Researcher: The target is the YbjN domain-containing protein from Intestinibaculum porci.

Target sequence: MTIYDKLCDYLTKEQIHYKQLTDDTLCFDFTIEGKFTHLTSFLFINEDSYMVQTSLPMPLKEAGFPMVIDFFTRLNVTMEYGYFSLNKSNGLMSHIIKVDCADSFPSDAVINESIMTGIRLFGAYGVASALYYLLSGILTPAQAMDFVAR

Starting minibinder sequence: NFELENLLPFLRDMLKKFMKYLKRKLKKIKKEGGKEKKKDKKKELKKIKKRLKNFLEVIANPIKIFLEFL

The two are predicted to dock like this:
């Protein structure tokens, strides 16, 4: 059994409707509340590790990059698991977790936490809403941090 | 804040990854010959068709979401 097979089995058991893009890439979507209501998650899978990328599927204009970089820099100081990333080549705003599986196969608890952390941060913890207000000019990066810290 | 034009680099990157995958799989299928391998080739081609369908759906989704956001 491979890491790929284990992840597929987990997603099926949890009734998450995913797509197999290649032999090493899985994709699925989530709905969250707020102005940004959609997240797309990618699992990029290797022999002894995998990476979870949870993205807002709307590419940011370059004009927004400085404010989002400032906000993510502040936010990442507080992160216990994974980090927020802006990909400047395509404007995608993401949360990224890499899981090392070289010593042991990932448990369901590890898989759940790796998949769900970014979704919870964007959704329930308010990061997607903070990004909306930041990009709308309502909040500064410092104010967006205060919004999330509540 | 968001611009449809910025989808092009994202779609190009995804297309590059998918094309690399497709090339690898078609090269493997060409190397395998003989009568006993015909059933395996058909199964592999069916899997590639499914992956292509999935890829096209994933590409279409950001465009749809962007249009709904407007």
């Amino acid at each position: 059994m491979t890491i790929y097979d284990k992840l597929c089995d987990y997603l099926t058991k949890e009734q998450i409707h995913y797509k197999q893009l290649t032999d090493d890439t899985l994709c699925f979507d989530f709905t969250i509340e707020g102005k940004f209501t959609h997240l797309t998650s990618f699992l990029f899978i290797n022999e002894d590790s995998y990476m979870v990328q949870t993205s807002l599927p709307m590419p940011l204009k370059e004009a927004g990059f400085p404010m989002v970089i400032d906000f993510f820099t502040r936010l990442n100081v507080t992160m216990e698991y994974g980090y927020f990333s802006l990909n400047k080549s395509n404007g995608l705003m993401s949360h990224i977790i890499k899981v090392d599986c070289a010593d042991s196969f990932p448990s369901d608890a590890v898989i759940n936490e790796s998949i769900m952390t970014g979704i919870r941060l964007f959704g329930a913890y308010g990061v997607a809403s903070a990004l909306y207000y930041l990009l709308s000019g309502i909040l500064t990066p410092a104010q967006a941090m205060d919004f999330v810290a509540r | 804040n968001f611009e449809l034009e910025n989808l092009l680099p994202f779609l190009r990157d995804m297309l590059k990854k998918f094309m690399k995958y497709l090339k690898r799989k078609l090269k493997k299928i060409k190397k395998e010959g003989g009568k006993e391998k015909k059933k395996d080739k058909k199964k592999e081609l069916k899997k590639i068709k499914k992956r292509l369908k999935n890829f096209l759906e994933v590409i279409a989704n950001p465009i749809k979401i962007f249009l709904e956001f407007l």

Modeller: All structures and outcomes here come from computational predictions assessed at the interface, with nothing measured.

Researcher: The first candidate changes the binder's Phe10 to Ile and Glu57 to Trp. What happens?

Modeller: The starting design has no reliable placement on the target, so neither original residue has known contacts. The calculation disfavors the pair. The placement stays uncertain, leaving no structural explanation, and the start remains the parent.

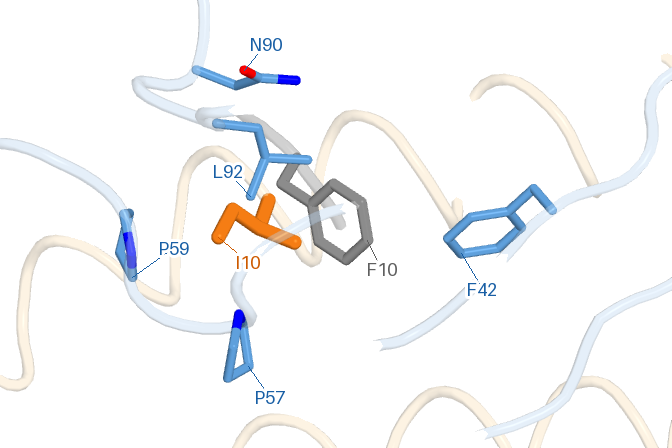
Binder Phe10 to Ile near target Phe42, Pro59 and Leu92, with the old side chain gray, the new one orange and target residues blue. Each close-up shows one of several predicted models, with close polar atoms joined by dashes; a bond that most other predictions lack is treated as absent in the text.

Researcher: What about Pro9 to Thr with Ile65 to Tyr, one in each binder helix?

Modeller: Their original contacts are equally uncertain. The calculation is indifferent to this candidate, which still finds no dependable position, so the parent stays.

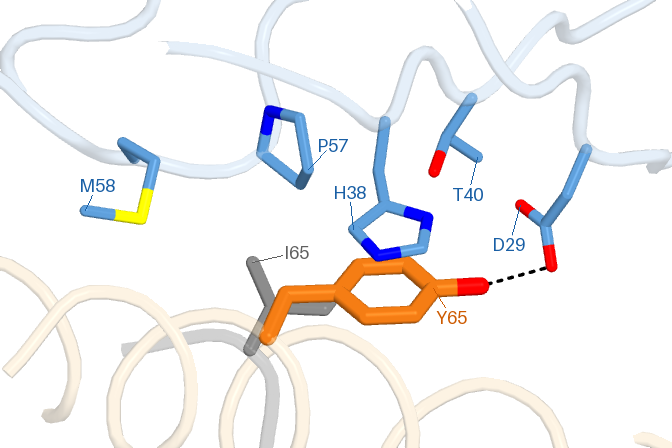
Binder Ile65 to Tyr near target His38, Pro57 and Met58.

Researcher: And Lys25 to Gln in the first helix, with Asn61 to Arg in the second?

Modeller: Again there are no trustworthy contacts beforehand. This pair is favored and becomes the parent. The binder now has a defined position, with Gln25 grazing target Asp23 and Arg61 forming a salt bridge with target Asp29. A long, positive side chain reaching that acidic strand residue plausibly anchors the helix, though the mutations are not separated.

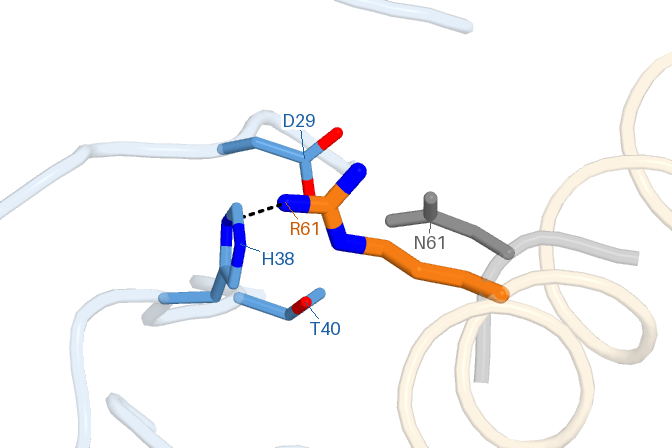
Binder Asn61 to Arg near target Asp29, His38 and Thr40.

Researcher: Suppose Pro9 goes to Ile and Arg61 to His.

Modeller: Pro9 brushes target Ser89 and Asn90, while Arg61 holds the bridge to Asp29. The candidate is disfavored, and its placement becomes unreliable. Histidine is shorter and mostly uncharged, so it probably cannot replace arginine here, but Ile9 may share the blame.

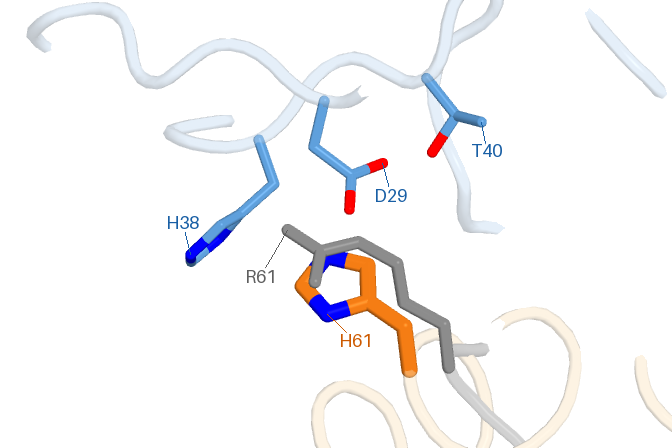
Binder Arg61 to His near target Asp29, His38 and Thr40.

Researcher: How does Pro9 to Asn with Phe69 to Val fare?

Modeller: Pro9 has those same light contacts, and Phe69, near the end of the second helix, rests against target Tyr132. The calculation disfavors this combination, and no dependable arrangement remains. Valine may be too small to replace the aromatic contact, although Asn9 could also matter.

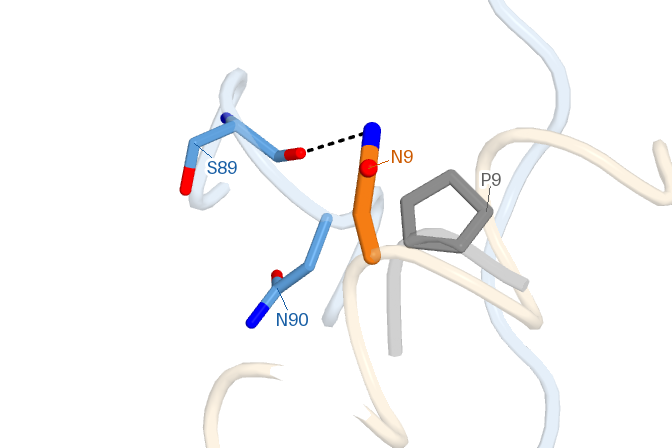
Binder Pro9 to Asn near target Ser89 and Asn90.

Researcher: What does Pro62 to Phe do by itself?

Modeller: Pro62, in the second helix, only skims target Pro57 and Pro59. The mutation is strongly favored and is carried forward. Phe62 lies against target Thr40, Phe42 and Pro57. Other contacts shift too: binder Asn1 reaches target Leu60, and binder Val58 moves from target Phe42 to Cys27. Proline lacks the backbone NH that a helix uses for hydrogen bonding, so its removal may matter as much as the added ring, or more.

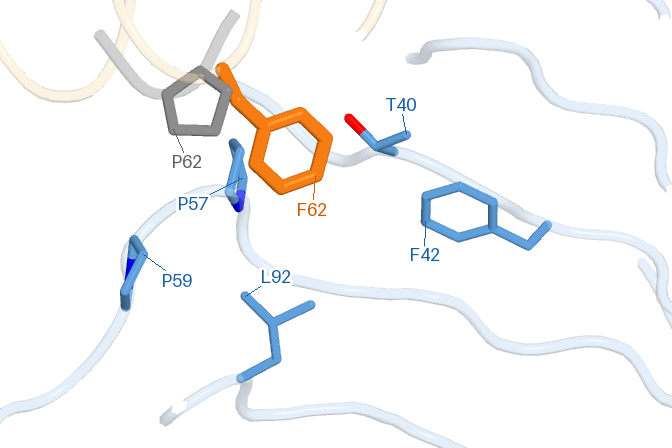
Binder Pro62 to Phe near target Thr40, Phe42 and Pro57.

Researcher: Next is Tyr21 to Asn, in the first helix.

Modeller: Tyr21 leans on target Thr22 and hydrogen-bonds to Asp23. This one is disfavored by the calculation. Asn21 keeps both interactions, so the local contacts do not explain it. Elsewhere, binder Lys47 loses its salt bridge to target Asp23 and binder Arg51 its hydrogen bond to target Gln20, so the ring may help position its neighbors.

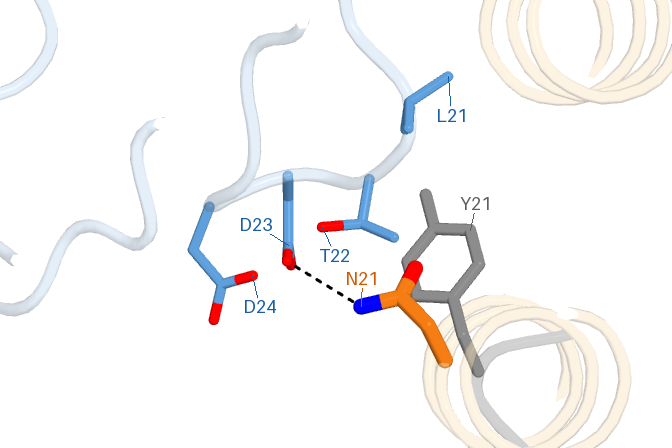
Binder Tyr21 to Asn near target Thr22 and Asp23.

Researcher: What about Phe10 to Tyr together with Phe55 to Leu?

Modeller: Phe10 sits against target Pro59 and Leu92, and Phe55 just reaches target Leu21. The calculation has no real preference, so the parent stands. Tyr10 retains Leu92 but loses Pro59, which binder Phe62 picks up while leaving Thr40 and Phe42. Leu55 still grazes Leu21. The hydrophobic contacts seem to rearrange without net gain.

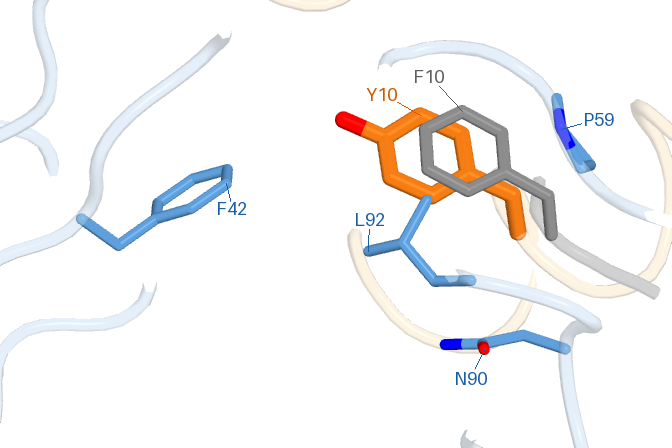
Binder Phe10 to Tyr near target Pro59 and Leu92.

Researcher: And Phe62 to Asn?

Modeller: Phe62 covers target Thr40, Phe42 and Pro57. Its replacement is neither favored nor disfavored, and the parent keeps Phe. Asn62 hydrogen-bonds to Thr40 and still touches Pro57. The polar bond may compensate for lost packing, and the result suggests that the earlier gain owed much to removing proline.

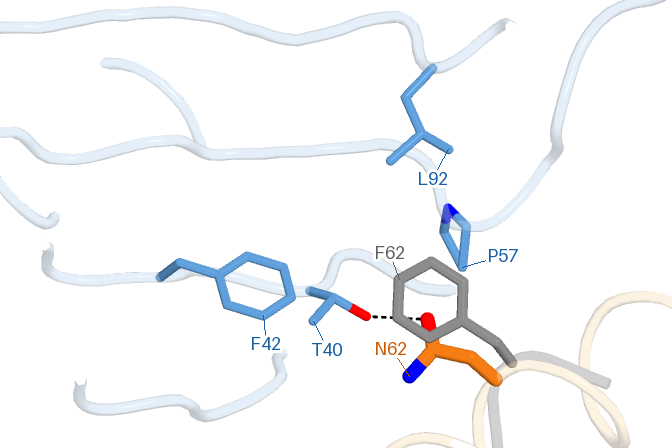
Binder Phe62 to Asn near target Thr40, Phe42 and Pro57.

Researcher: Consider Lys47 to Tyr with Asn54 to Met, both in the second helix.

Modeller: Lys47 forms a salt bridge with target Asp23, while Asn54 touches target Lys19 and hydrogen-bonds to the backbone of Gln20. The calculation disfavors the pair. Tyr47 finds no lasting partner, Met54 touches Lys19 and Gln20 without the hydrogen bond, and binder Arg51 also loses its bridge to Asp23. New hydrogen bonds elsewhere apparently fail to offset those polar losses.

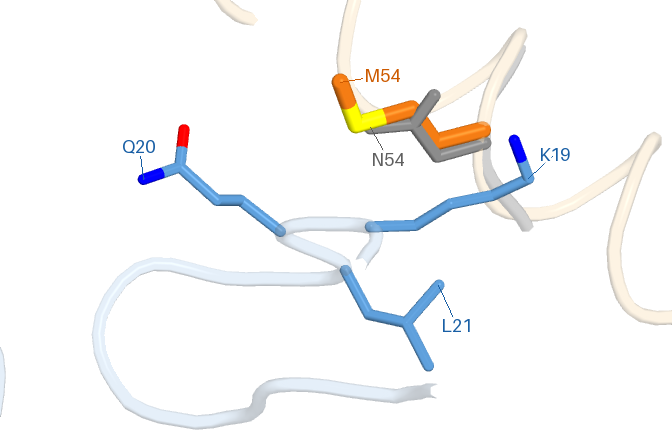
Binder Asn54 to Met near target Lys19 and Gln20.

Researcher: What happens with Phe2 to Leu and Asn54 to Ile?

Modeller: Phe2, in the binder's opening loop, nestles among target Phe36, Met58, Pro59, Leu60, Met93 and Leu135. Asn54 has its bond to the Gln20 backbone. This candidate is strongly disfavored, and the binder can no longer be placed with confidence. Leucine may underfill the hydrophobic pocket, and isoleucine's side chain cannot hydrogen-bond. Either or both could be responsible.

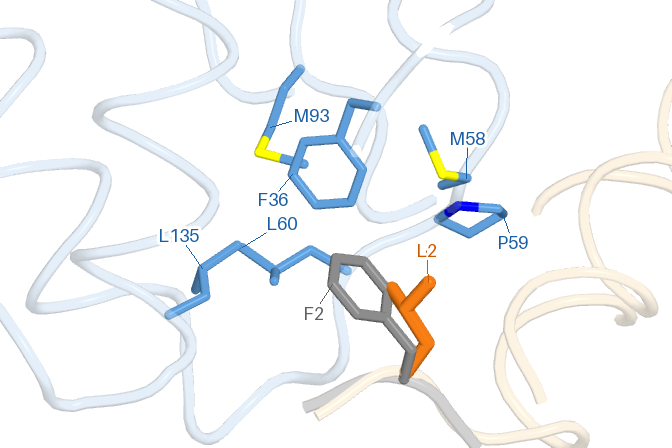
Binder Phe2 to Leu near target Phe36, Met58, Leu60 and Leu135.

Researcher: And Phe2 to Trp alone?

Modeller: Starting from Phe2 in that same pocket, the result is essentially level, and Phe stays. Trp2 touches target Phe36, Met58, Leu60 and Leu135 and hydrogen-bonds to the Pro59 backbone, but no longer reaches Met93. The pocket seems to accept a larger ring without rewarding it.

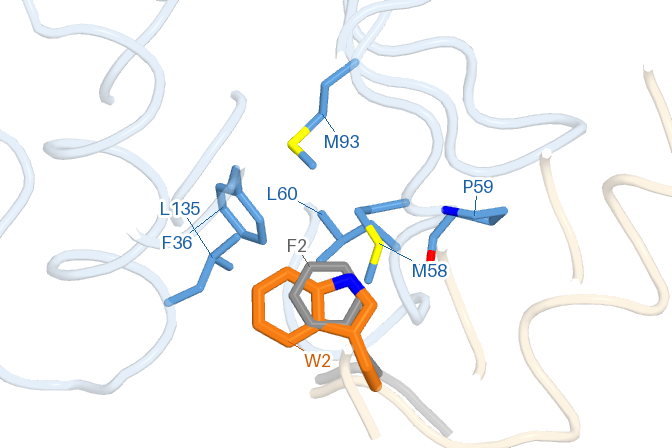
Binder Phe2 to Trp near target Phe36, Pro59, Met93 and Leu135.

Researcher: How about Lys17 to Met with Phe66 to Leu?

Modeller: Lys17, in the first helix, has no persistent target contact, while Phe66, in the second, presses on target Met58 and Pro59. The calculation favors this candidate, making it the parent. Met17 lightly touches target Leu21, Thr22, Thr25 and Phe44, and Leu66 only grazes Met58. Binder Leu7 now meets target Pro59 and binder Arg12 bonds to the backbone of target Ser89, although Lys47 loses its salt bridge. Methionine may suit that partly hydrophobic surface, or the smaller leucine may let the first helix settle closer; neither can be credited alone.

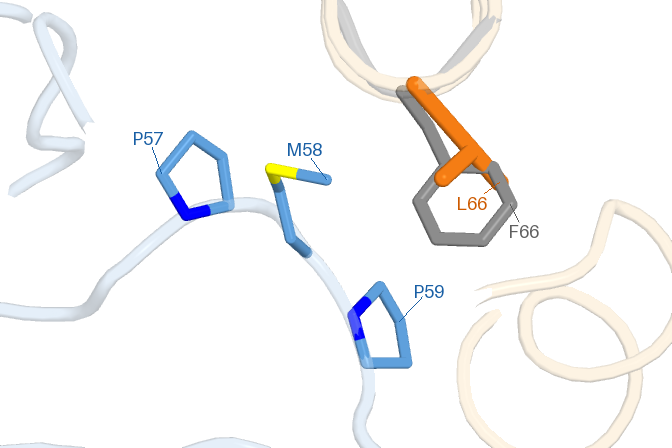
Binder Phe66 to Leu near target Pro57, Met58 and Pro59.

Researcher: What follows from Pro9 to Lys and Lys43 to Arg?

Modeller: Pro9 now rests on target Asn90, and Lys43 has no steady partner on the target. The pair is disfavored. Lys9 keeps Asn90 and adds a salt bridge to target Glu62, while Arg43 stays unengaged. However, binder Asn1 loses target Leu60 and Gly64, and binder Phe2 loses target Pro59. Disturbing the opening loop may cost more than the bridge provides.

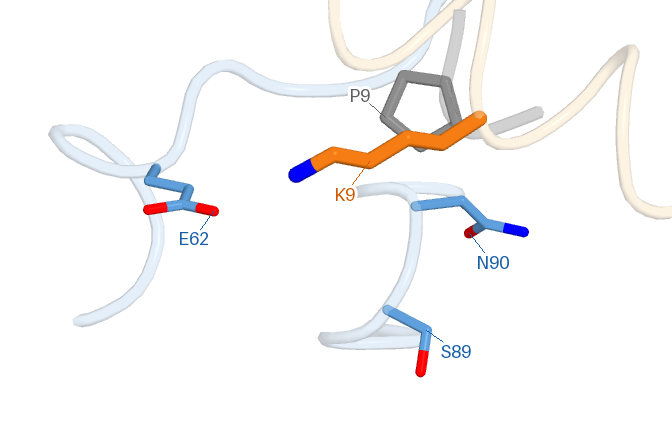
Binder Pro9 to Lys near target Glu62, Ser89 and Asn90.

Researcher: What about Arg51 to Gln, in the second helix?

Modeller: Arg51 lies along target Leu21 and Thr22. The calculation sees little difference, so the parent is retained. Gln51 keeps those contacts and hydrogen-bonds to target Gln20 and Asp23. Binder Phe10 and Met14 lose their contacts with target Leu92 and Phe42, respectively, which may cancel the gain.

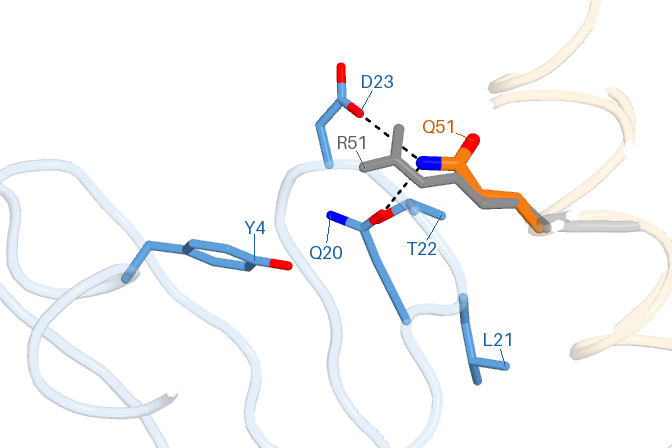
Binder Arg51 to Gln near target Gln20, Leu21, Thr22 and Asp23.

Researcher: Take Glu3 to Asp with Phe69 to Tyr.

Modeller: Glu3, in the opening loop, forms a salt bridge with target Lys61, and Phe69 contacts target Phe36, Met58 and Tyr132. This combination comes out even and is not kept. The shorter Asp3 only brushes Lys61, while Tyr69 preserves the ring's contacts. That particular bridge appears dispensable, at least with the negative charge retained.

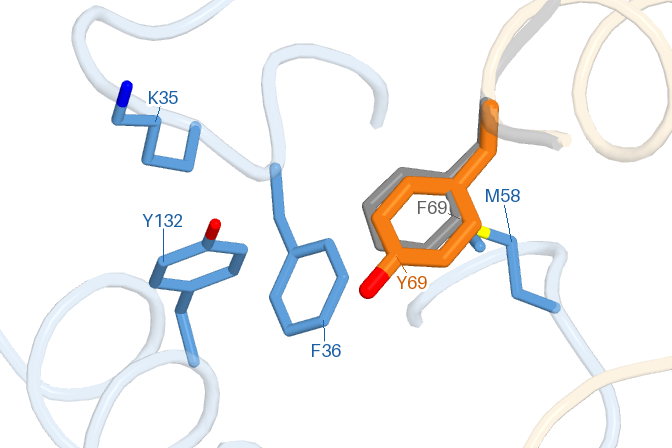
Binder Phe69 to Tyr near target Phe36, Met58 and Tyr132.

Researcher: And Glu3 to Arg with Phe62 to Leu?

Modeller: Glu3 pairs with target Lys61, and Phe62 spans target Thr40, Phe42 and Pro57. The calculation disfavors these mutations. Arg3 places a positive charge beside Lys61, and Leu62 makes only slight contact with Thr40 and Pro57. Since position 62 tolerated Asn in an earlier parent, repulsion is the likelier cause, though leucine offers neither the ring nor the hydrogen bond.

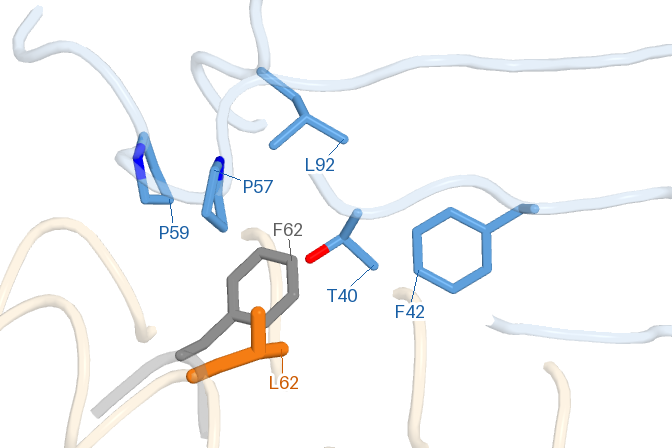
Binder Phe62 to Leu near target Thr40, Phe42 and Pro57.

Researcher: What does Asn1 to Met do?

Modeller: Asn1 touches target Leu60 and Leu135, hydrogen-bonds to the backbones of Gly64 and Leu135, and pairs its own backbone with that of Lys61. The outcome is neutral, leaving the parent unchanged. Met1 keeps the backbone pairing and lies against Leu60, Ala63, Gly64 and Leu135, apparently trading the other hydrogen bonds for comparable packing.

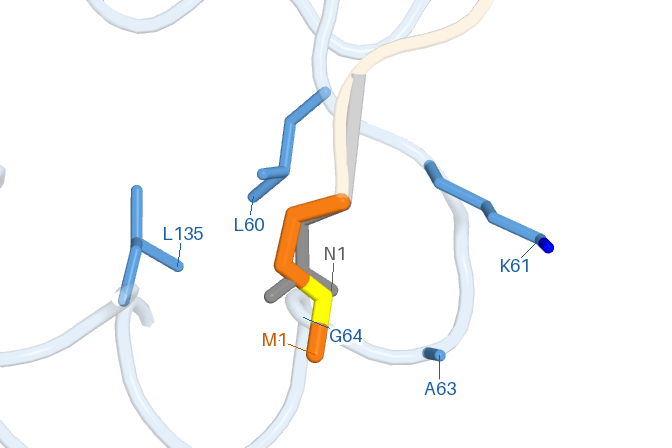
Binder Asn1 to Met near target Leu60, Lys61, Gly64 and Leu135.

Researcher: And Lys43 to Arg combined with Phe69 to Tyr?

Modeller: Lys43 makes no regular target contact, and Phe69 sits against target Phe36, Met58 and Tyr132. The calculation leans neither way, and the parent stays. Arg43 remains unengaged and Tyr69 keeps the same partners. Both mutations look harmless, which points to Lys9 as the cost in the earlier pairing with Arg43.

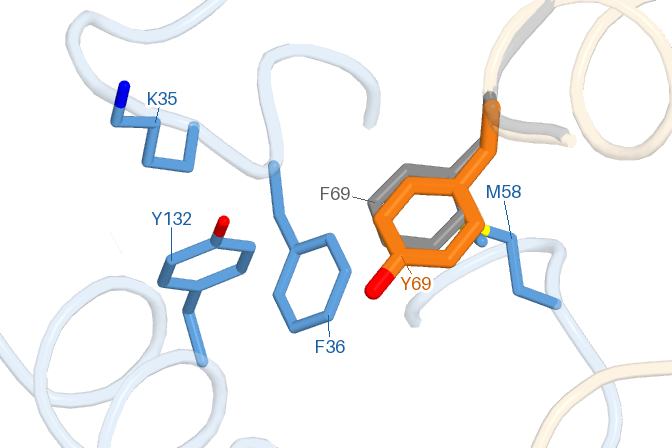
Binder Phe69 to Tyr near target Phe36, Met58 and Tyr132.

Researcher: Which design is best overall?

Modeller: It is the one carrying Lys17 to Met, Lys25 to Gln, Asn61 to Arg, Pro62 to Phe and Phe66 to Leu. The calculation strongly favors it over the start and predicts its interface with confidence.

Its sequence is: NFELENLLPFLRDMLKMFMKYLKRQLKKIKKEGGKEKKKDKKKELKKIKKRLKNFLEVIARFIKILLEFL

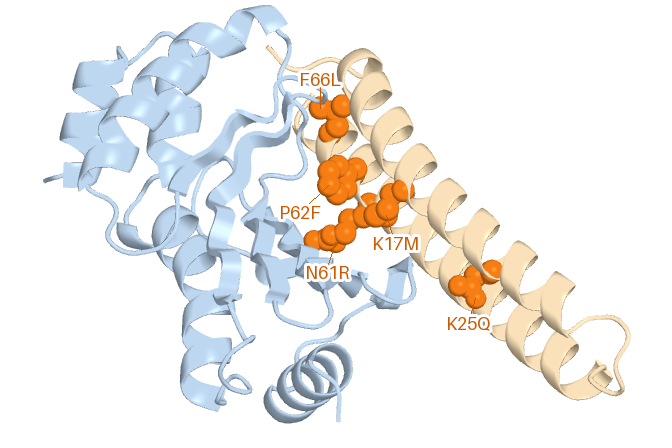
The whole final complex, with the target pale blue, the binder pale orange and side chains that differ from the start as orange spheres.

Researcher: So what does this target want from a binder?

Modeller: The predictions favor aromatic residues at both ends of the binder: Phe or Trp at position 2, in the pocket around target Phe36, Met58, Leu60 and Leu135, and Phe or Tyr at 69, against target Tyr132. Between them, binder Leu7, Phe10, Met14 and Ile65 cover hydrophobic surface around target Phe42, Pro57, Pro59 and Leu92. Met17 and Leu66 are favored as a pair. Position 62 does much better without proline and accepts Phe or Asn.

On the polar side, the predictions favor binder Arg61 facing target Asp29, Asn54 bonding to the target's Gln20 backbone, and an acidic residue at 3 beside target Lys61. Binder Tyr21 is preferred over Asn next to target Thr22 and Asp23.

They argue against a positive charge at binder position 3, smaller aliphatic residues at 2 or 69, His at 61 and hydrophobic replacements at 54, although each of those warnings comes from paired mutations. An added salt bridge or hydrogen bond is not reliably favored when contacts elsewhere are lost, especially around the binder's opening loop.